# Nanobody replacements against a Vagococcus HicB-like antitoxin

The target was the HicB-like antitoxin of toxin-antitoxin system domain-containing protein from Vagococcus, possibly a single domain of it.

Target sequence: MVVEYVALFKKKEDQYIVSFPDIPDPTTEGESLESAKLNAIECLKFSLSSEKKLPKSSEMDTLEGKYHQYILSLIQVEL

Starting nanobody, numbered sequentially along the chain: QVQLQESGGGLVEAGGSLRLSCLGSGLISSIYLMGWFRQAPGKEREFVASIKSSDGSTNYADSVKGRFTISRDNAKNTVYLQMSSLKPEDTAVYYCAGMPRGRPNVWGQGTQVTVSS

Predicted structure:
């Protein structure tokens, strides 16, 4: 089963901090946008596998309107 | 920095039991989710079980539900996987994993579990 969630990326000094608007706990980081996306996939997979029910995902357009100062990316994981 | 080390793997007969241990060291207080994954030869790594630091709530893959139990001893910074009613299909390398807040997932080196028929 493939699921998708939007991740927010914020550059801070020499790294990208990652969070997920629809998922309350997981946060991660990476030294580049590419490594941060890979870490986001792993982080999301572990977090979602640990839930009995999957949270609702928000639409990209909705989140783009709310999180202007972030880089947004849709993260796909197979559960 | 956090480091995880598994132990307790080995060879066991089908129907038998093993207890895996995962000892954490370093900034353990930052870890809010601990768990186990496994990987059989030629297969993708798959989720087995997890336990949350906040309330101790657990979750299990359907394939192990009712046979495996995850638990945590906070005083020892150790997470356990009690495996019972083992089947040949449970043969895999078992990896301990942790999720530190704001940092990438942490993985142990893995411990081999082999279940003979």
């Amino acid at each position: 089963m493939v699921v998708e969630y939007v991740a927010l990326f914020k550059k801070k000094e020499d790294q990208y901090i990652v969070s997920f608007p629809d998922i309350p706990d997981p946060t991660t980081e990476g030294e580049s946008l590419e490594s941060a996306k890979l870490n986001a996939i792993e982080c999301l997979k572990f977090s979602l596998s640990s839930e009995k029910k999957l949270p609702k995902s928000s639409e990209m357009d909705t989140l783009e309107g709310k999180y202007h100062q972030y880089i947004l990316s849709l993260i796909q994981v197979e559960l | 920095q956090v480091q995880l080390q598994e132990s307790g793997g080995g060879l066991v007969e089908a129907g038998g039991s093993l207890r895996l241990s995962c000892l954490g060291s370093g900034l353990i207080s930052s870890i809010y989710l601990m768990g186990w994954f496994r990987q059989a030869p030629g297969k993708e790594r798959e989720f087995v079980a997890s336990i949350k630091s906040s309330d101790g709530s657990t979750n299990y893959a359907d394939s192990v539900k009712g046979r495996f139990t995850i638990s945590r001893d906070n005083a020892k910074n150790t997470v356990y996987l009690q495996m019972s009613s083992l089947k040949p299909e449970d043969t895999a390398v078992y990896y301990c994993a942790g999720m530190p807040r704001g940092r990438p997932n942490v993985w142990g080196q893995g411990t081999q579990v082999t279940v003979s028929s």

All structures and effects described here came from comparing computed models, and none was measured.

## Trial 1: Tyr32→Met and Pro104→Leu

Binding was evaluated for Tyr32→Met in CDR1 with Pro104→Leu in CDR3, which were predicted to hurt it badly. Tyr32 had packed against target Asp25 and hydrogen-bonded to its backbone, while Pro104 had rested on target Asn39. The variant could not be placed reliably. Losing either the tyrosine hydroxyl or the proline's rigidity may have been responsible.

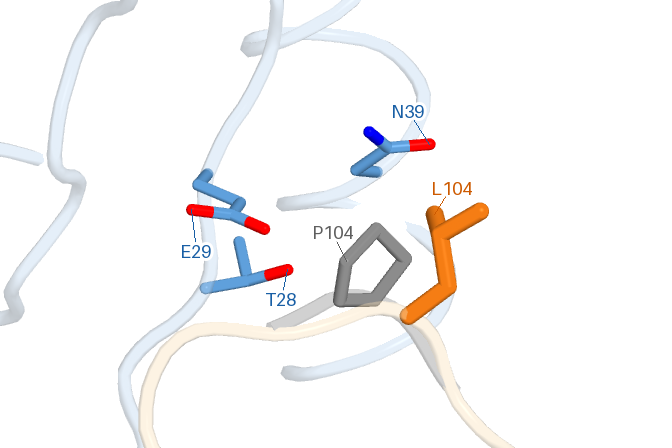
Pro104→Leu near target Thr28, Glu29 and Asn39, with the old side chain gray, the new one orange and target residues blue. In every panel, a dashed line is a polar contact in that particular model; some don't hold up in repeat predictions, and the text doesn't count them.

## Trial 2: Arg103→Leu

Where Arg103→Leu was made in CDR3, predicted affinity was essentially preserved. Leucine kept the backbone hydrogen bond to target Thr28 and added packing against Glu29, suggesting that the positive charge was dispensable. The starting design remained the running best.

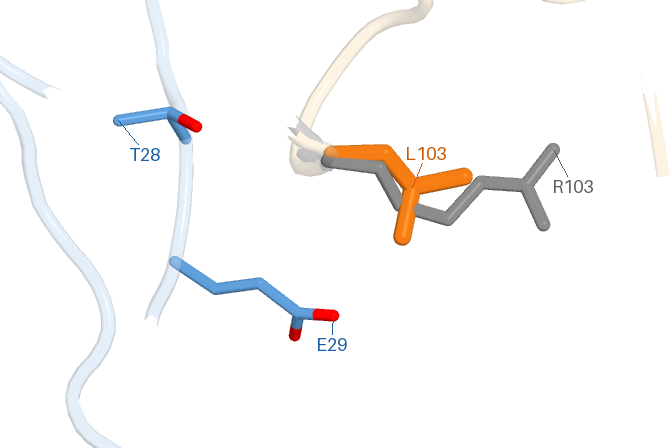
Arg103→Leu beside target Thr28 and Glu29.

## Trial 3: Pro104→Gly

Pro104→Gly, when placed in the running best, shifted modelled binding very unfavorably. Packing on target Asn39 gave way to a backbone hydrogen bond with Thr28, and binder Asn105 reached target Phe46. However, binder Gly102 lost its backbone-to-backbone bond with target Thr27, and Arg103 lost its bond to Thr28. Proline probably held CDR3 in the shape those bonds required, so it stayed.

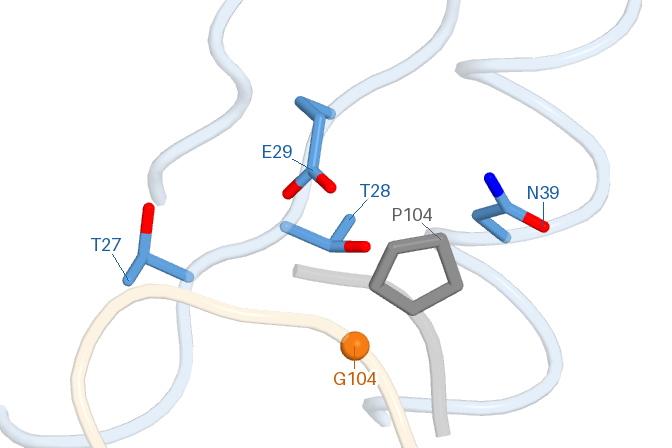
Pro104→Gly with target Thr27, Thr28, Glu29 and Asn39.

## Trial 4: Lys52→Tyr and Arg103→Leu

With Lys52→Tyr in CDR2 and Arg103→Leu, the binder was predicted to grip the target better. Binder Lys52 had formed a salt bridge with target Glu51; tyrosine hydrogen-bonded to that residue and also packed on target Ser50. Leu103 behaved as before. In the framework, Arg45 gained a backbone hydrogen bond to target Lys45, and Phe47 packed on target Phe46.

Since Leu103 alone had been neutral, the gain probably came from tyrosine, which offered a broad ring as well as a polar tip. Both replacements entered the running best.

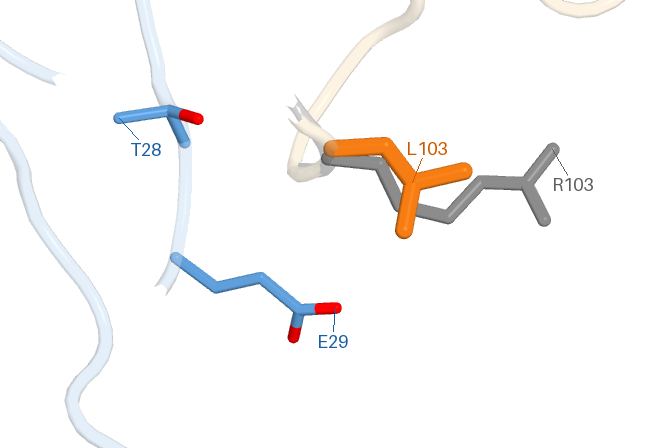
Arg103→Leu next to target Thr28 and Glu29.

## Trial 5: Asn105→Asp

Binding was evaluated for Asn105→Asp in CDR3, which weakened it sharply in the prediction. Asparagine had hydrogen-bonded to the backbone of target Glu42 and packed on Glu42 and Cys43, in a helix. The variant had no dependable binding mode and was dropped. Aspartate lacks the amide hydrogen-bond donor, and its negative charge would probably be unwelcome beside Glu42.

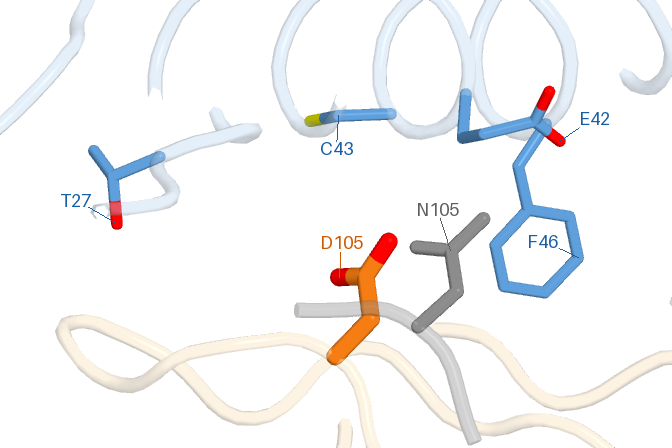
Asn105→Asp near target Glu42, Cys43 and Phe46.

## Trial 6: Thr58→Trp and Met99→Leu

Where Thr58→Trp in CDR2 and Met99→Leu in CDR3 were made, computed affinity climbed. Tryptophan kept the backbone hydrogen bond to target Lys52 and added packing against it, although binder Asn59 lost its own bond to that lysine. Leucine covered target Cys43, Phe46 and Ser47, as methionine had.

An indole ring suits lysine's long hydrocarbon stem, and leucine is less flexible than methionine, so either could have helped. Both were carried forward.

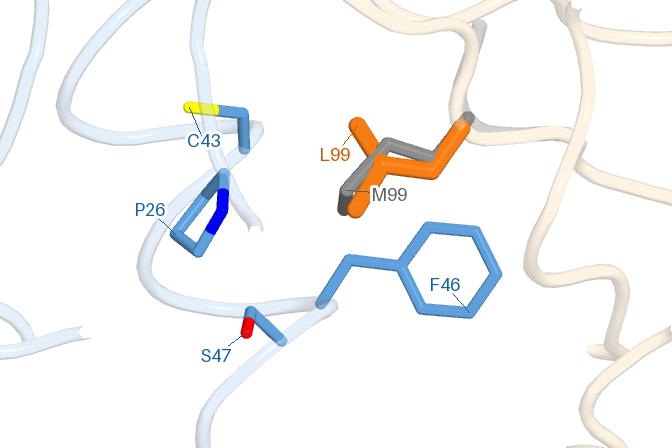
Met99→Leu among target Pro26, Cys43, Phe46 and Ser47.

## Trial 7: Ala97→Trp and Asn105→Gly

Ala97→Trp and Asn105→Gly in CDR3, when placed in the running best, moved predicted binding far in the unfavorable direction. Ala97 had packed on target Phe46, and Asn105 on Glu42 and Cys43. No convincing complex emerged, and neither was kept. Tryptophan may have overfilled a tight space, while glycine removed a side chain that had lain against the helix.

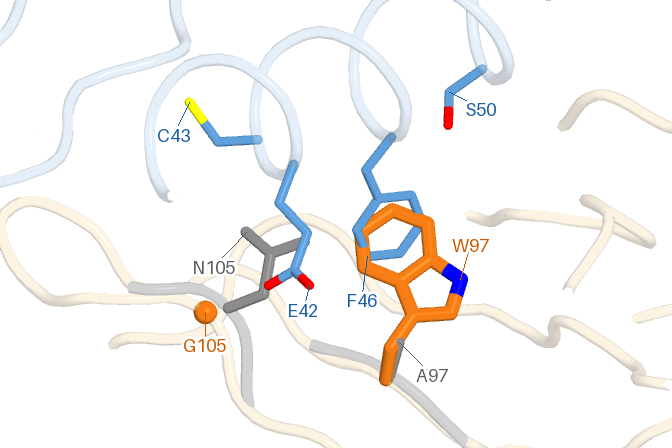
Ala97→Trp and Asn105→Gly, laid onto the earlier design's pose, near target Glu42, Cys43 and Phe46.

## Trial 8: Pro100→Ile

With Pro100→Ile in CDR3, the modelled grip on the target was about the same. Both residues only grazed target Thr27, so isoleucine apparently had little to pack against. The running best retained proline.

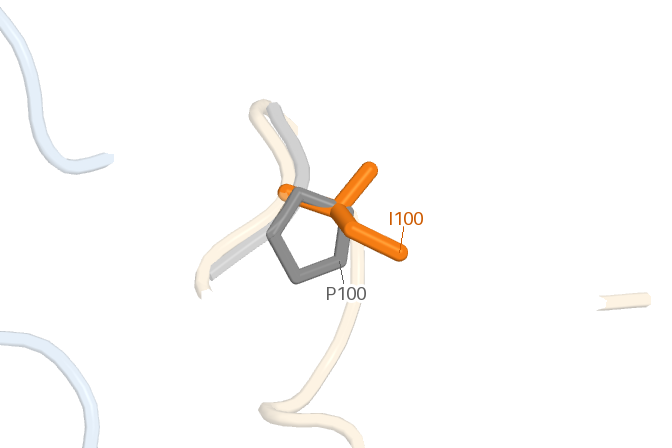
Pro100→Ile, with no target residue near enough to be drawn.

## Trial 9: Leu33→Thr and Leu99→Gln

Binding was evaluated for Leu33→Thr in CDR1 with Leu99→Gln, which were predicted to hurt it greatly. Threonine still touched target Phe46 but no longer reached target Ser50. Glutamine also stayed on Phe46, and traded packing on Cys43 and Ser47 for hydrogen bonds to the Cys43 backbone and to Ser47. Framework Trp107 stopped packing on target Glu42.

The new bonds seemingly could not compensate for the poorer nonpolar cover around Phe46. Both leucines stayed.

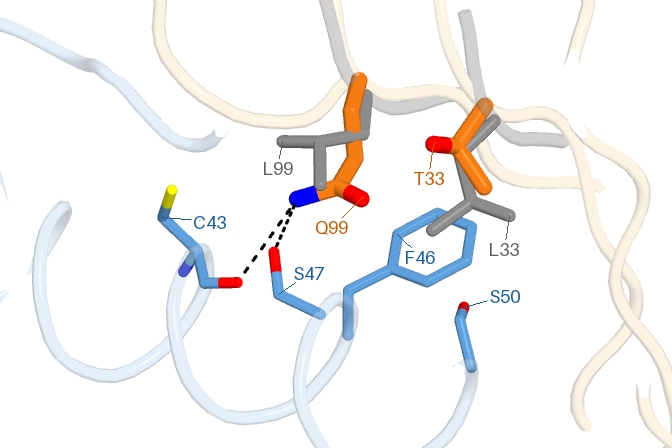
Leu33→Thr and Leu99→Gln facing target Cys43, Phe46, Ser47 and Ser50.

## Trial 10: Ser50→Ile and Tyr52→Met

Where Ser50→Ile and Tyr52→Met were made in CDR2, expected affinity fell steeply. Binder Ser50 had hydrogen-bonded to target Ser50, while Tyr52 had packed on that serine and bonded to Glu51. The variant's placement was uncertain, and it was discarded. Neither new side chain had a hydroxyl to sustain these bonds, which may explain the loss.

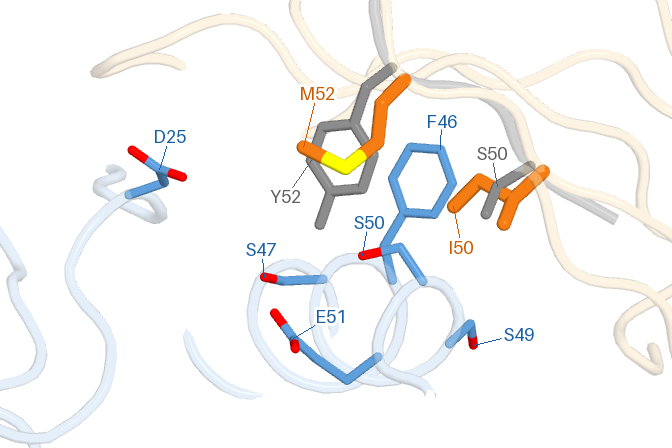
Ser50→Ile and Tyr52→Met around target Phe46, Ser49, Ser50 and Glu51.

## Trial 11: Leu33→Ser and Leu99→Met

Leu33→Ser and Leu99→Met, when placed in the running best, shifted computed binding very unfavorably. The two leucines had flanked target Phe46, and without them no trustworthy arrangement was found. Methionine had served at position 99 in earlier designs, so the small, polar Ser33 was the likelier cause. Neither was adopted.

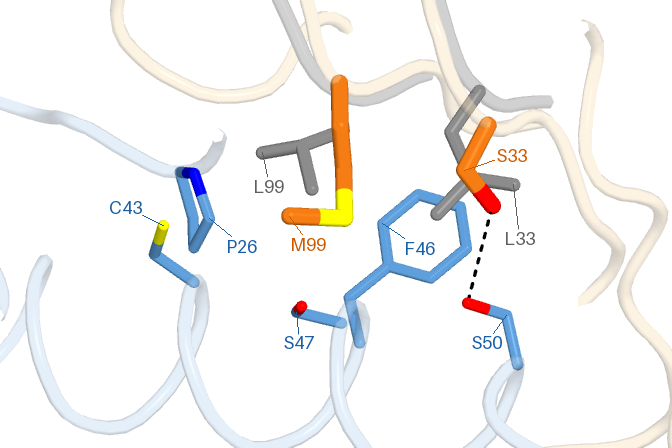
Leu33→Ser and Leu99→Met near target Cys43, Phe46, Ser47 and Ser50.

## Trial 12: Gly35→Asn and Gly102→Glu

With Gly35→Asn in CDR1 and Gly102→Glu in CDR3, the predicted grip was much worse. Gly35 had lain just within reach of target Phe46, and Gly102 had hydrogen-bonded to target Thr27 through its backbone. The variant could not be docked with confidence and was set aside. A side chain at either position might have caused crowding, and this trial could not separate the two.

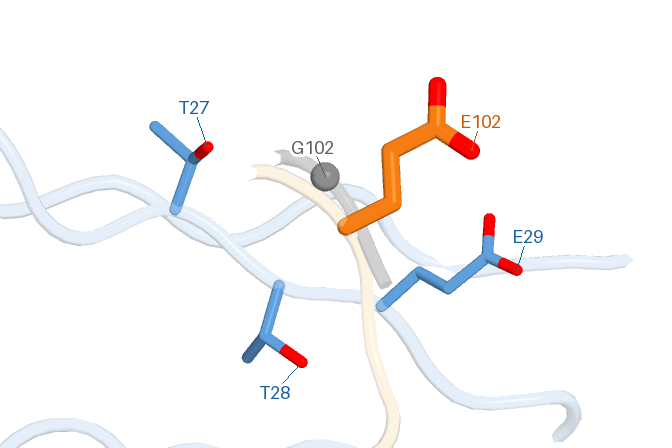
Gly102→Glu, laid onto the earlier design's pose, beside target Thr27, Thr28 and Glu29.

## Trial 13: Asn105→Val

Binding was evaluated for Asn105→Val, which was predicted to help it. Valine gave up the hydrogen bond to the target Glu42 backbone, kept the packing on Glu42 and Cys43, and extended it to Phe46. Together with the aspartate and glycine variants, this suggested that a compact, uncharged side chain covering the helix mattered more than the bond. Val105 joined the running best.

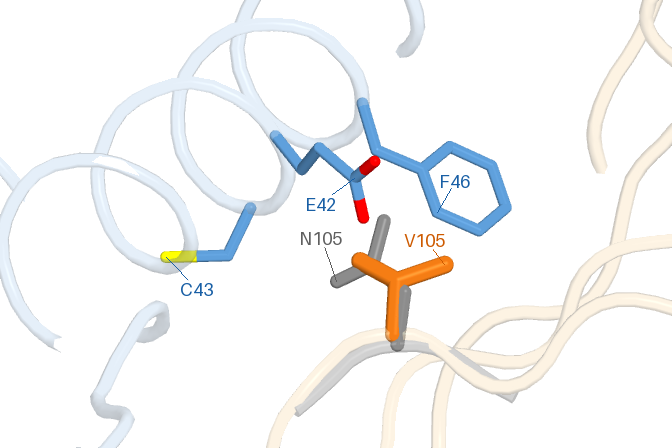
Asn105→Val against target Glu42, Cys43 and Phe46.

## Trial 14: Leu33→Lys and Ser50→Gly

Where Leu33→Lys and Ser50→Gly were made, modelled affinity dropped sharply. Lysine still packed on target Phe46, hydrogen-bonded to target Ser50 and the Ser47 backbone, and formed a salt bridge with Glu51. Glycine lost the bond to target Ser50 and made no lasting contact.

Binder Phe47 and Leu99 gained packing on target Ser50 and Ser47, respectively. However, binder Tyr52 came off target Ser50, and Arg45 and Trp58 lost their backbone bonds to target Lys45 and Lys52. The new polar contacts appeared to come at the expense of the surrounding fit, and the pair was not kept.

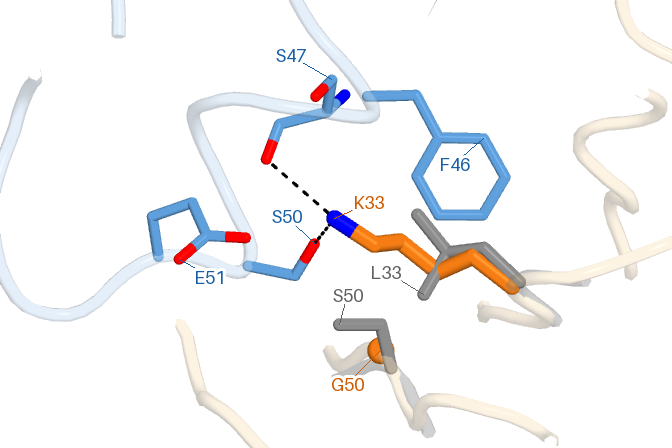
Leu33→Lys and Ser50→Gly with target Phe46, Ser47, Ser50 and Glu51.

## Trial 15: Met34→His and Gly102→Glu

Met34→His in CDR1 and Gly102→Glu, when placed in the running best, left predicted binding about where it was. Histidine, like methionine, merely brushed target Phe46. Glu102 lost the backbone-to-backbone bond with target Thr27, but its backbone still bonded to that residue, and it packed on target Ile17. Packing on target Glu29 passed from binder Leu103 to Pro104.

The tolerance of Glu102 here pointed to Asn35 as the likelier problem in trial 12. The running best was unchanged.

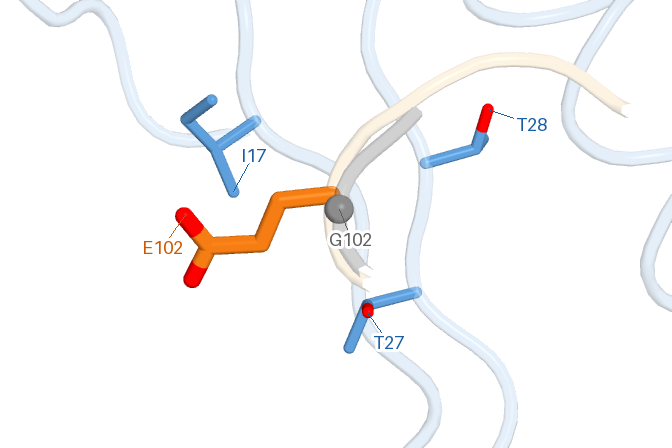
Gly102→Glu near target Ile17, Thr27 and Thr28.

## Trial 16: Ser50→Tyr and Leu99→Phe

With Ser50→Tyr and Leu99→Phe, the binder was expected to grip the target far worse. Binder Ser50 had bonded to target Ser50, and Leu99 had packed on Cys43 and Phe46. The model settled on no reliable complex, and both were dropped. One or both rings may have been too bulky to sit against the helix.

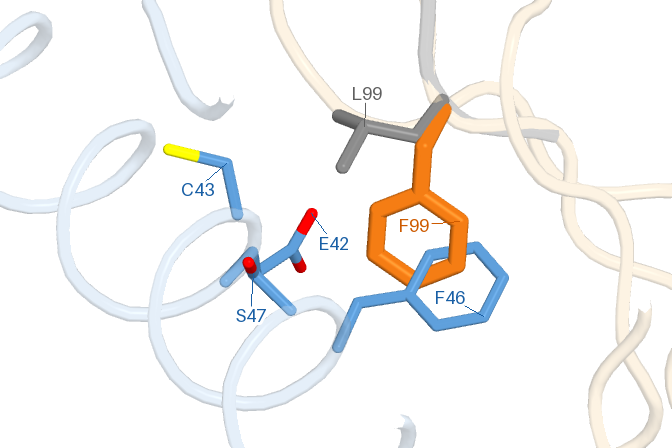
Leu99→Phe, laid onto the earlier design's pose, near target Glu42, Cys43, Phe46 and Ser47.

## The overall best design

The design from trial 13 was the overall best, with a confidently modelled interface and far better predicted binding than the start. It carried Lys52→Tyr, Thr58→Trp, Met99→Leu, Arg103→Leu and Asn105→Val.

Its sequence: QVQLQESGGGLVEAGGSLRLSCLGSGLISSIYLMGWFRQAPGKEREFVASIYSSDGSWNYADSVKGRFTISRDNAKNTVYLQMSSLKPEDTAVYYCAGLPRGLPVVWGQGTQVTVSS

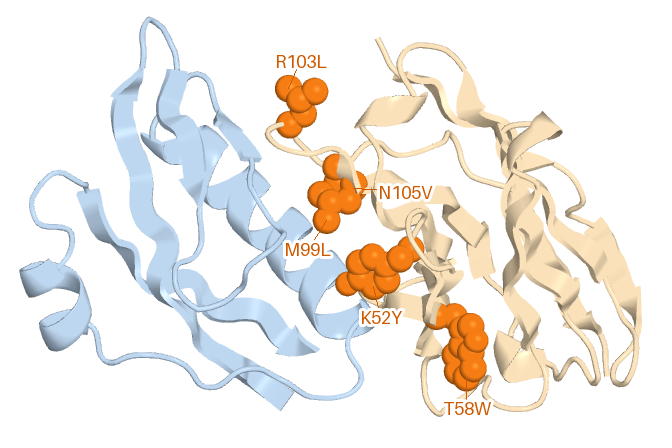
The whole final complex, with the target pale blue, the binder pale orange and side chains that differ from the start as orange spheres.

## What this target wants from a binder

The predictions favored nonpolar cover for the target helix around Phe46, supplied by binder Leu33, Phe37, Ala97, Leu99 and Val105, with Trp107 against target Glu42. Where the helix ran into a loop, they favored a small hydroxyl at binder position 50, Asn59, and aromatic residues at 52 and 58 to meet target Ser50, Glu51 and Lys52.

Along target Asp25 to Glu29, the favored design used Tyr32, a salt bridge from Arg101 to Asp25, and backbone hydrogen bonds from positions 102 and 103, apparently braced by Pro104. Positions 34, 100, 102 and 103 tolerated the side chains tried in at least one setting.

The predictions argued against aspartate at 105 and glycine at 104. Less certainly, because these replacements came in pairs, they disfavored polar residues at 33 and 99, added bulk at 35 and 97, aromatic bulk at 99, and replacing Tyr32 or Ser50. Near target Phe46, close nonpolar packing generally fared better in the models than extra hydrogen bonds or charges.